Substitutions in a minibinder against an Agromyces diphosphokinase

The starting design is a 73-residue minibinder that lays two helices against 2-amino-4-hydroxy-6-hydroxymethyldihydropteridine diphosphokinase from Agromyces, an enzyme of folate synthesis. All structures and binding effects described here are computed, and none has been measured.

Target sequence, possibly one domain of the protein: MALFRPRRNEHGTRAVLALGSSLGDREGTIGQAIADVDMLRETRVEAISPTYETVAITDEGADPDAPAYLNCVISIRTDLSPHALLDAVHTIERGHGRVRDEHWGPRTLDIDIITFGSLEMMDATLTIPHPRAWQRAFVLQPWLDIEPRAVIPGYGRIDELRAVAFDEVTPYVPDRDDS

Starting design: MSEEEREEEMKEFMEMAEALLDEILEVFEEQFEALEENGGSEEDFEALERIFMQRLKNYYKLVEKQKLAILEQ

Backbone model:
């Protein structure tokens, strides 16, 4: 289910982030990561996509017993520079990263900057639009859910890109309260 | 910036840029293979080709832009 926040502040640059988690309490990890992003200085979350799930694929085929990824996309408004945002999301990832003494083992949280306004840039540490993640259905489908007319600077409409992205994605339905 | 430092920065950037090009080509091959396996239409292949050519055009545009920025420091 997509969530939208009424606009209150028109300052800052709109950016799109992709979030993914494959270990432990995946839904809880994504939820906390979104809250952490919303708490960043000069930043707020404006929309949250529905969550999608991908079944793990091994050399022997689909493995329903392996942990699947949960993925979603969020849009944010930020006054941070692109590199400051990169540093901030890396810090959030580390806070949800490897916890060697936990029962569940290391947790994986990935946060990718997909777009940053209309910016097109590439340097040794950052490429915007993201070099790879935006070409995948597990990014494009949730993005379409919150921004169906999105255009990637320099590349085109995401609905057209979605049409040629063939990785399998399934809407995620959380367990009921008795779970 | 010394000429030696500029040359090292250029080398590091070009190594990253070459790795990125390899990733771009890998994604294209994956998408092309998926279209073949799924029985994609001629229109689907044409769309994939347009998207890929635009991706390459932008890649080279950005690489040249950054090379010039390094040289002008």
């Amino acid at each position: 289910m997509a969530l939208f926040r009424p606009r209150r502040n028109e300052h800052g640059t709109r950016a799109v982030l992709a979030l993914g988690s494959s270990l432990g309490d995946r839904e809880g990890t994504i939820g906390q990561a979104i809250a952490d992003v919303d708490m960043l200085r000069e930043t707020r979350v404006e929309a949250i996509s529905p969550t999608y799930e991908t079944v793990a694929i091994t050399d022997e085929g689909a493995d329903p017993d392996a942990p699947a990824y949960l993925n979603c996309v969020i849009s944010i408004r930020t006054d941070l520079s692109p590199h400051a945002l990169l540093d901030a999301v890396h810090t959030i990832e580390r806070g949800h990263g490897r916890v060697r003494d936990e029962h569940w083992g290391p947790r994986t949280l990935d946060i990718d900057i997909i777009t940053f306004g209309s910016l097109e840039m590439m340097d040794a540490t950052l490429t915007i639009p993201h070099p790879r993640a935006w070409q995948r259905a597990f990014v494009l489908q949730p993005w379409l859910d919150i921004e169906p007319r999105a255009v990637i600077p320099g590349y085109g409409r995401i609905d057209e890109l979605r049409a040629v992205a063939f990785d399998e994605v399934t809407p995620y339905v959380p367990d009921r309260d008795d779970s | 910036m010394s000429e030696e430092e500029r040359e090292e920065e250029m080398k590091e950037f070009m190594e990253m840029a070459e790795a990125l090009l390899d990733e771009i080509l890998e994604v294209f091959e994956e998408q092309f293979e998926a279209l073949e396996e799924n029985g994609g239409s001629e229109e689907d292949f044409e769309a994939l080709e347009r998207i890929f050519m635009q991706r390459l055009k932008n890649y080279y545009k950005l690489v040249e832009k950054q090379k010039l920025a390094i040289l002008e420091q």

At one end of the interface, binder residues F13, M16, L20, L62 and V63 gather around M122 on a target strand. In the middle, the binder's first helix reaches target Q135 and R136, while its second lies along target G154 and Y155. At the other end, binder A34 and L35 meet target F166, and binder L48 and I51 rest against V164 and L161 on a target helix. Throughout, substitutions are in the binder, and residues numbered 120 or higher belong to the target.

Round 1 tests V27A, which is expected to reduce affinity. In the first helix, valine rests against target Q135, whereas the smaller alanine only grazes W134 and Q135. Binder F28 and Q31 gain contact with W134, but R55 loses it, and K61 loses its salt bridge to target E120. The new contacts apparently fail to offset the losses, and the starting design is kept.

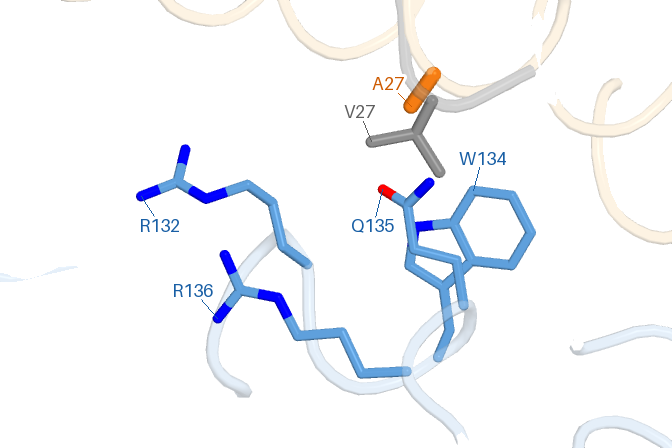
V27A near target R132, W134, Q135 and R136, with the old side chain in gray, the new one in orange and target residues in blue. These views use one predicted model apiece and draw its polar contacts as dashes; the text follows the consensus of the predictions, so the two can differ.

In round 2, D44Y/Q54S/N58Y makes the design far less likely to bind, by the model. All three positions lie in the second helix, where Q54 and N58 originally donate hydrogen bonds to the backbone of target G154. Serine may be too short and tyrosine too bulky to replace them, but the variant cannot be placed reliably on the target, so the cause is uncertain. The set is discarded.

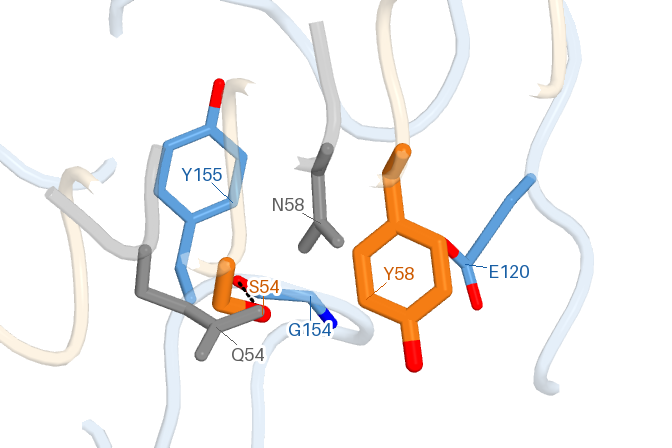
N58Y and Q54S, shown with target E120, G154 and Y155.

Round 3 introduces A34L/A47N/Y59E and is predicted to be deleterious. L34 meets target F166 just as alanine does, N47 loses a marginal contact with target V164, and E59, like tyrosine, only skims target M122. Polar groups may be unwelcome beside these nonpolar residues, although such small contact changes explain little. The starting design remains the best design so far.

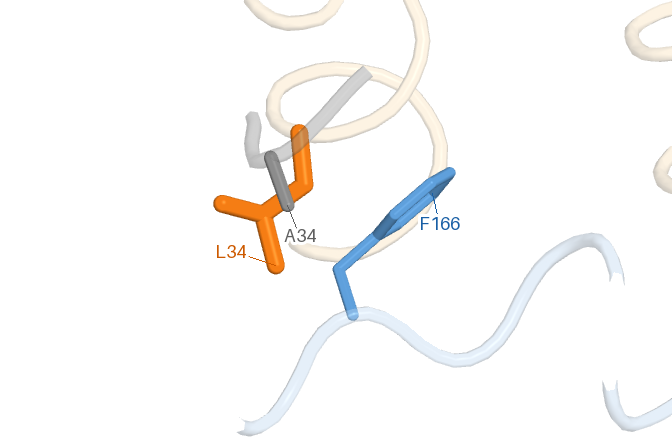
A34L beside target F166.

The round 4 variant, V27A/D44K/K65R, is expected to be a stronger binder. A27 now nestles against target R132 and W134, and its backbone forms a hydrogen bond with Q135. In the second helix, D44 only brushes target V164, whereas the longer K44 reaches the backbone of A163 with a hydrogen bond. R65 makes no lasting contact. Binder E23 also gains contact with target P131 and E26 pairs with R132, while Q54 loses its bond to G154.

Because V27A alone is unfavorable in the model, the gain seems to depend on its companions. K44 is a plausible contributor, since a positive charge suits the exposed carbonyls at the end of a target helix, but it is not tested alone. All three substitutions are carried forward.

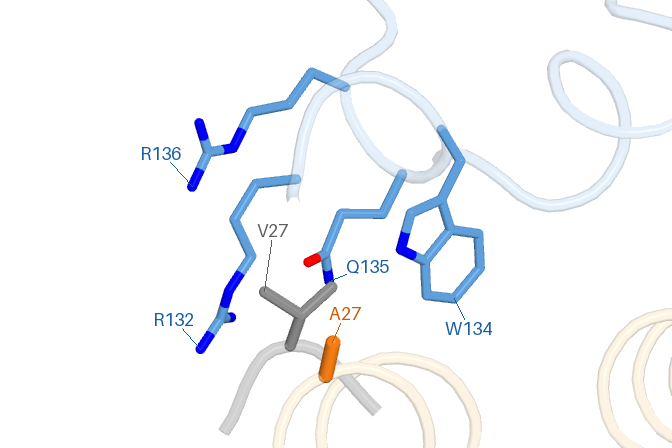
V27A, shown with target R132, W134, Q135 and R136.

A17V/E30Q/L35E, in round 5, is expected to lower affinity relative to this new design. Neutral Q30 gives up glutamate's salt bridge to target R132 and lies against F166 instead, and binder E26 also loses its pairing with R132. E35 lacks leucine's contact with the F166 ring, and V17 stays off the target. Both the lost charge pairs and the lost nonpolar contact could matter. None of the three is kept.

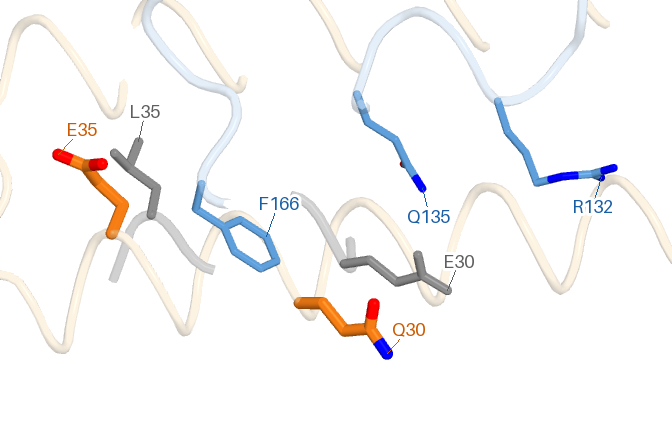
E30Q and L35E near target R132, Q135 and F166.

Round 6 applies A27D/Q31R/A34V, giving a design that is less likely to bind, by the model. D27 forms a hydrogen bond with target Q135 but lacks alanine's contacts with R132 and W134. Binder Q31 bridges target W134, Q135 and the V164 backbone, whereas R31 engages only Q135. V34 makes no persistent contact, and the salt bridges from binder E26 and E30 to R132 disappear. The larger, charged side chains probably disturb the close fit of the first helix, and the round 4 design stands.

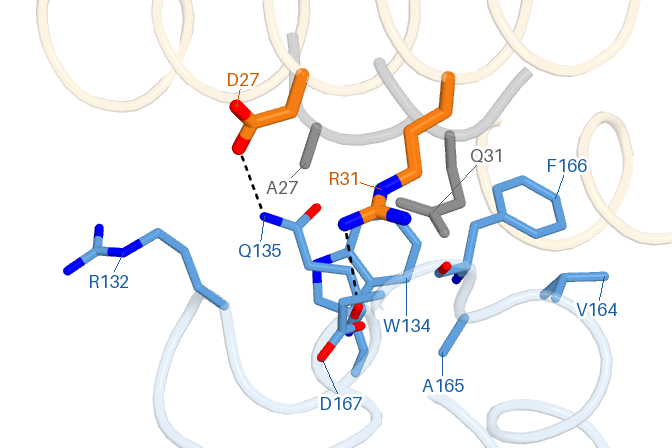
Q31R and A27D, shown with target R132, W134, Q135, V164 and F166.

In round 7, R50N is predicted to be deleterious. Binder R50, in the second helix, is only just within reach of target E160, and asparagine loses even that contact. A longer-range attraction between the opposite charges could account for the difference, though the contacts alone say little. Arginine is retained.

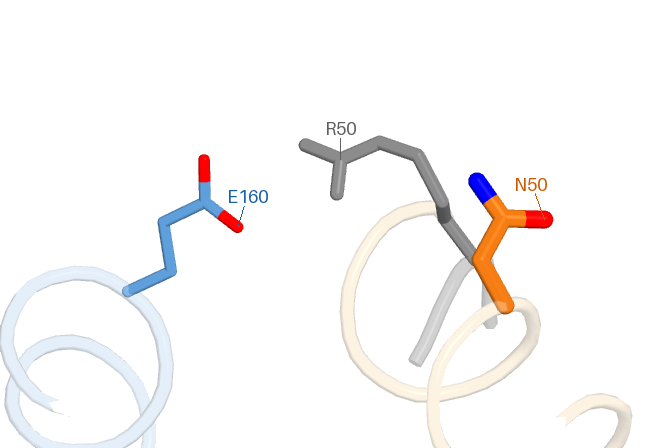
R50N near target E160.

Round 8 tests A17D, which is predicted to be neutral. Alanine sits at the fringe of target M122, and aspartate makes no consistent contact, suggesting that this first-helix position contributes little to the interface. The substitution is not adopted.

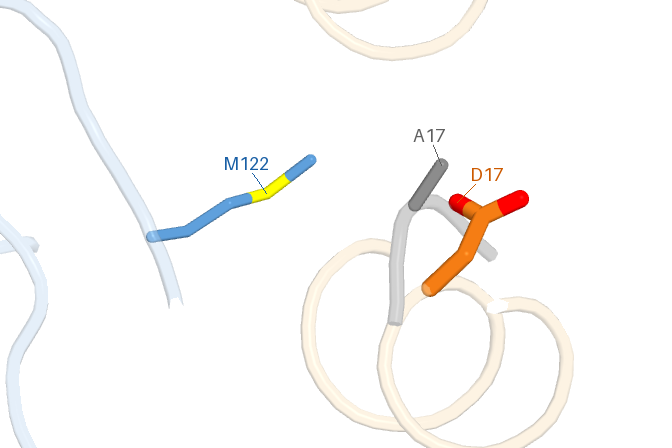
A17D near target M122.

For round 9, A17K/D22K/A47L is expected to enhance affinity. Neither new lysine engages the target, but L47 extends from the second helix to target E160 and V164, which alanine does not reach. Binder N58 gains a hydrogen bond to target E120, while E26 loses its salt bridge to R132. The added leucine surface is the most direct explanation, although the lysines also make the binder less negative, which may help near an acidic target. The effects cannot be separated, and all three enter the best design so far.

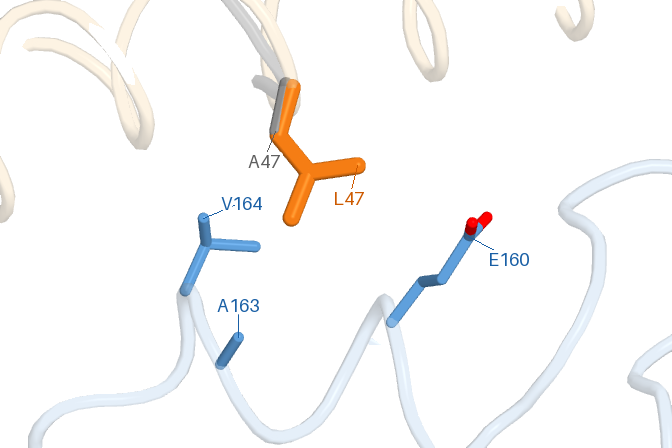
A47L, shown with target E160, A163 and V164.

Round 10 combines Q31S/I51W/R55W into what is expected to be a weaker binder. S31 retains a hydrogen bond to target Q135 but loses glutamine's links to W134 and V164. W51 adds contacts with target W134 and Y155, and W55 trades a salt bridge to E120 for a hydrogen bond to Y155. Meanwhile, binder F28 loses contact with Y155, and L48 with W134. The large rings may displace existing interactions, or the shortening at position 31 may be the main cost. The set is dropped.

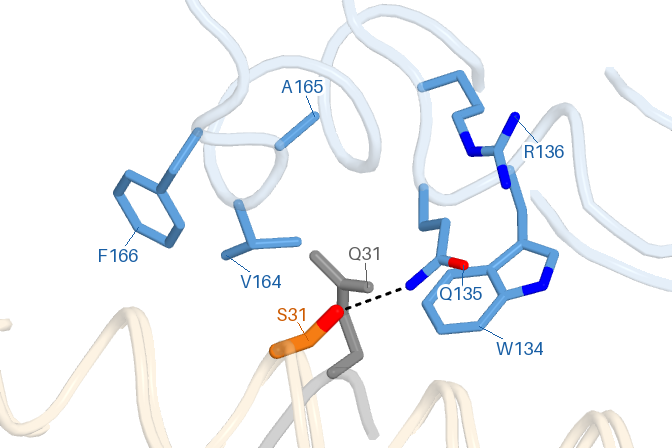
Q31S, shown with target W134, Q135, V164 and F166.

With R55K in round 11, the design is more likely to bind, by the model. Arginine lies along target Y155 and forms a salt bridge with E120, while lysine keeps only the Y155 contact. The contacts therefore do not explain the gain, though the slimmer lysine may fit more easily beside the ring. K55 is carried forward.

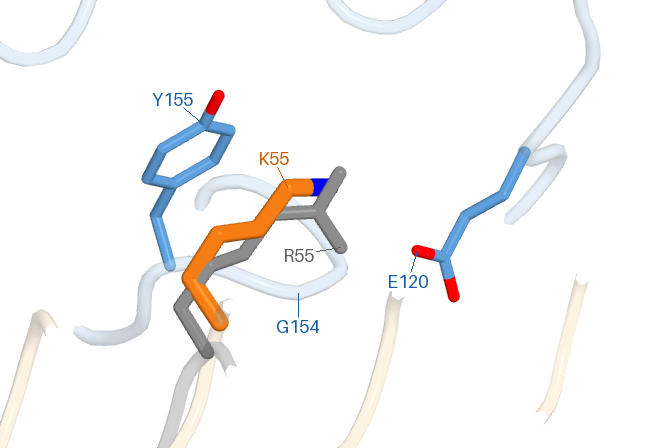
R55K near target E120, G154 and Y155.

The round 12 substitution, L20K, is predicted to be beneficial. In the first helix, leucine offers only a nonpolar contact with target M122. Lysine preserves that contact and adds hydrogen bonds to target T127 and the D123 backbone, probably because its hydrocarbon stem can stand in for leucine while its amine reaches polar partners. Binder F13 and Y59 also close in on M122. This variant becomes the best design so far.

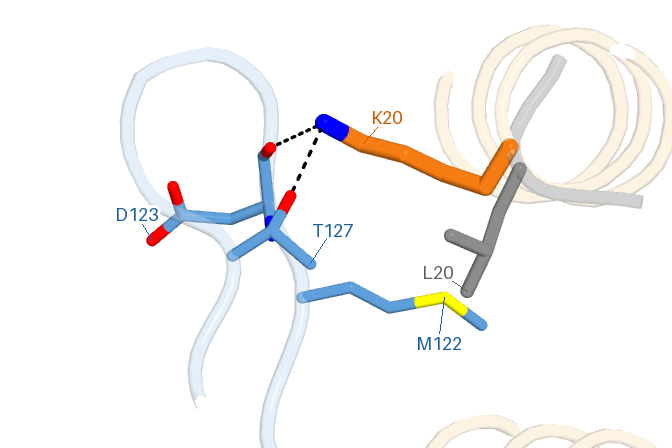
L20K, shown with target M122, D123 and T127.

In round 13, A27V/L35F/R65H is expected to reduce affinity sharply. V27 still meets target R132 and W134 but lacks alanine's backbone hydrogen bond to Q135. F35 contacts target F166 as leucine does, and H65 stays clear of the target. Farther away, binder F13, N58 and L62 lose contact with target M122, G154 and M121, respectively. Extra bulk on the first helix may shift the whole binder, but no single substitution can be blamed. All three are rejected.

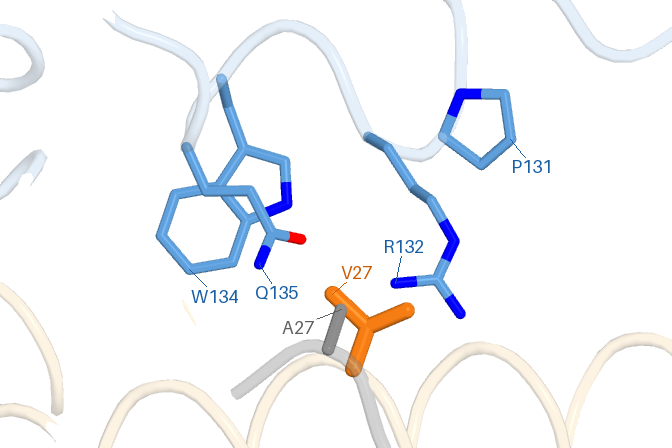
A27V near target P131, R132, W134 and Q135.

Round 14 makes L47I, and the result is expected to be a weaker binder. Leucine rests against target E160, whereas isoleucine, which branches closer to the backbone, only grazes E160 and V164. Binder R50 gains a salt bridge to E160, but F13, M16 and K20 each lose an interaction with target M122 or D123. Side-chain shape appears to matter here, so leucine stays.

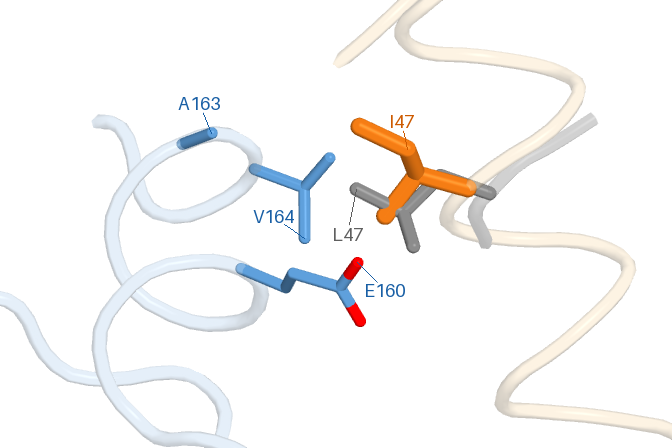
L47I, shown with target E160, A163 and V164.

L62M, in round 15, is predicted to be deleterious. From the second helix, methionine touches target E120, M121 and M122, just as leucine does. Binder I51 gains contact with target Y155, but F13, A27 and N58 lose theirs with M122, W134 and G154. The local contacts offer no explanation, although the branched, less flexible leucine may seat the binder better. L62 is kept.

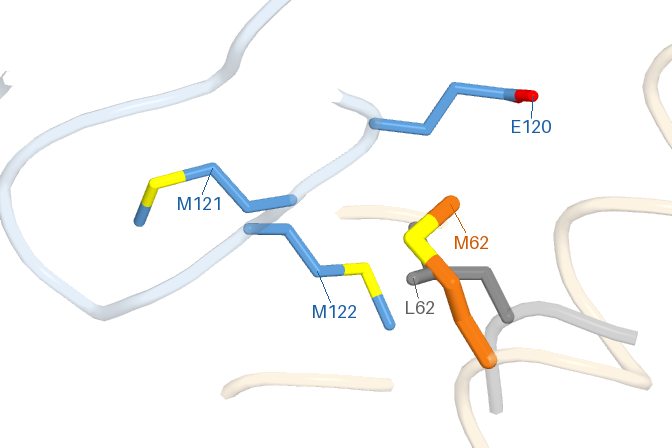
L62M beside target E120, M121 and M122.

Round 16 tests K11E/K22E/K55R, which leaves the design much less likely to bind, by the model. First-helix positions 11 and 22 remain off the target. R55 adds a hydrogen bond to target Y155, while binder A27 loses contact with W134. The direction agrees with the preference for lysine in round 11, and the larger effect may reflect repulsion between the new glutamates and the acidic target. The set is not adopted.

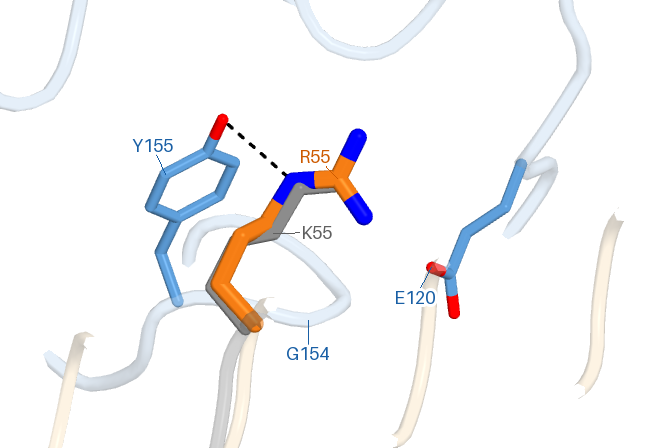
K55R near target E120, G154 and Y155.

The best design overall comes from round 12 and carries A17K/L20K/D22K/V27A/D44K/A47L/R55K/K65R. It is expected to be a much stronger binder than the starting design, and its interface is modelled with confidence.

Final design: MSEEEREEEMKEFMEMKEAKLKEILEAFEEQFEALEENGGSEEKFELLERIFMQKLKNYYKLVERQKLAILEQ

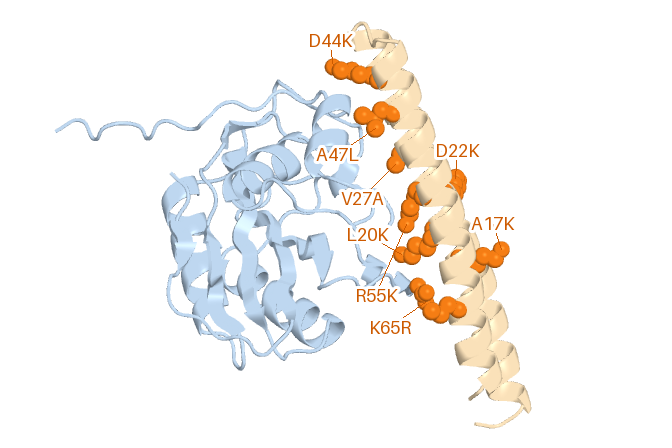
The whole final complex, with the target in pale blue, the binder in pale orange and the side chains that differ from the start as orange spheres.

For this target, the predictions favor a largely nonpolar cluster around M122, formed by binder F13, M16, Y59 and L62, with lysine at position 20 reaching polar partners on the same target segment. Along target R132, W134 and Q135, they favor an acidic residue at binder position 30, glutamine at 31 and alanine at 27, the last only in the company of the other retained substitutions. Binder F28 and L48 cover target W134, I51 meets L161, and L35 rests on F166. Near target E160 to V164, the favored design has lysine at 44, leucine at 47 and arginine at 50, while K55 and N58 line target Y155 and G154.

The clearest changes to avoid in that design, each tested singly, are isoleucine at 47, asparagine at 50, arginine at 55 and methionine at 62. Combined substitutions also argue, less directly, against bulky aromatics at 51, 55 and 58, against replacing E30 or Q31, and against exchanging exposed lysines for glutamates.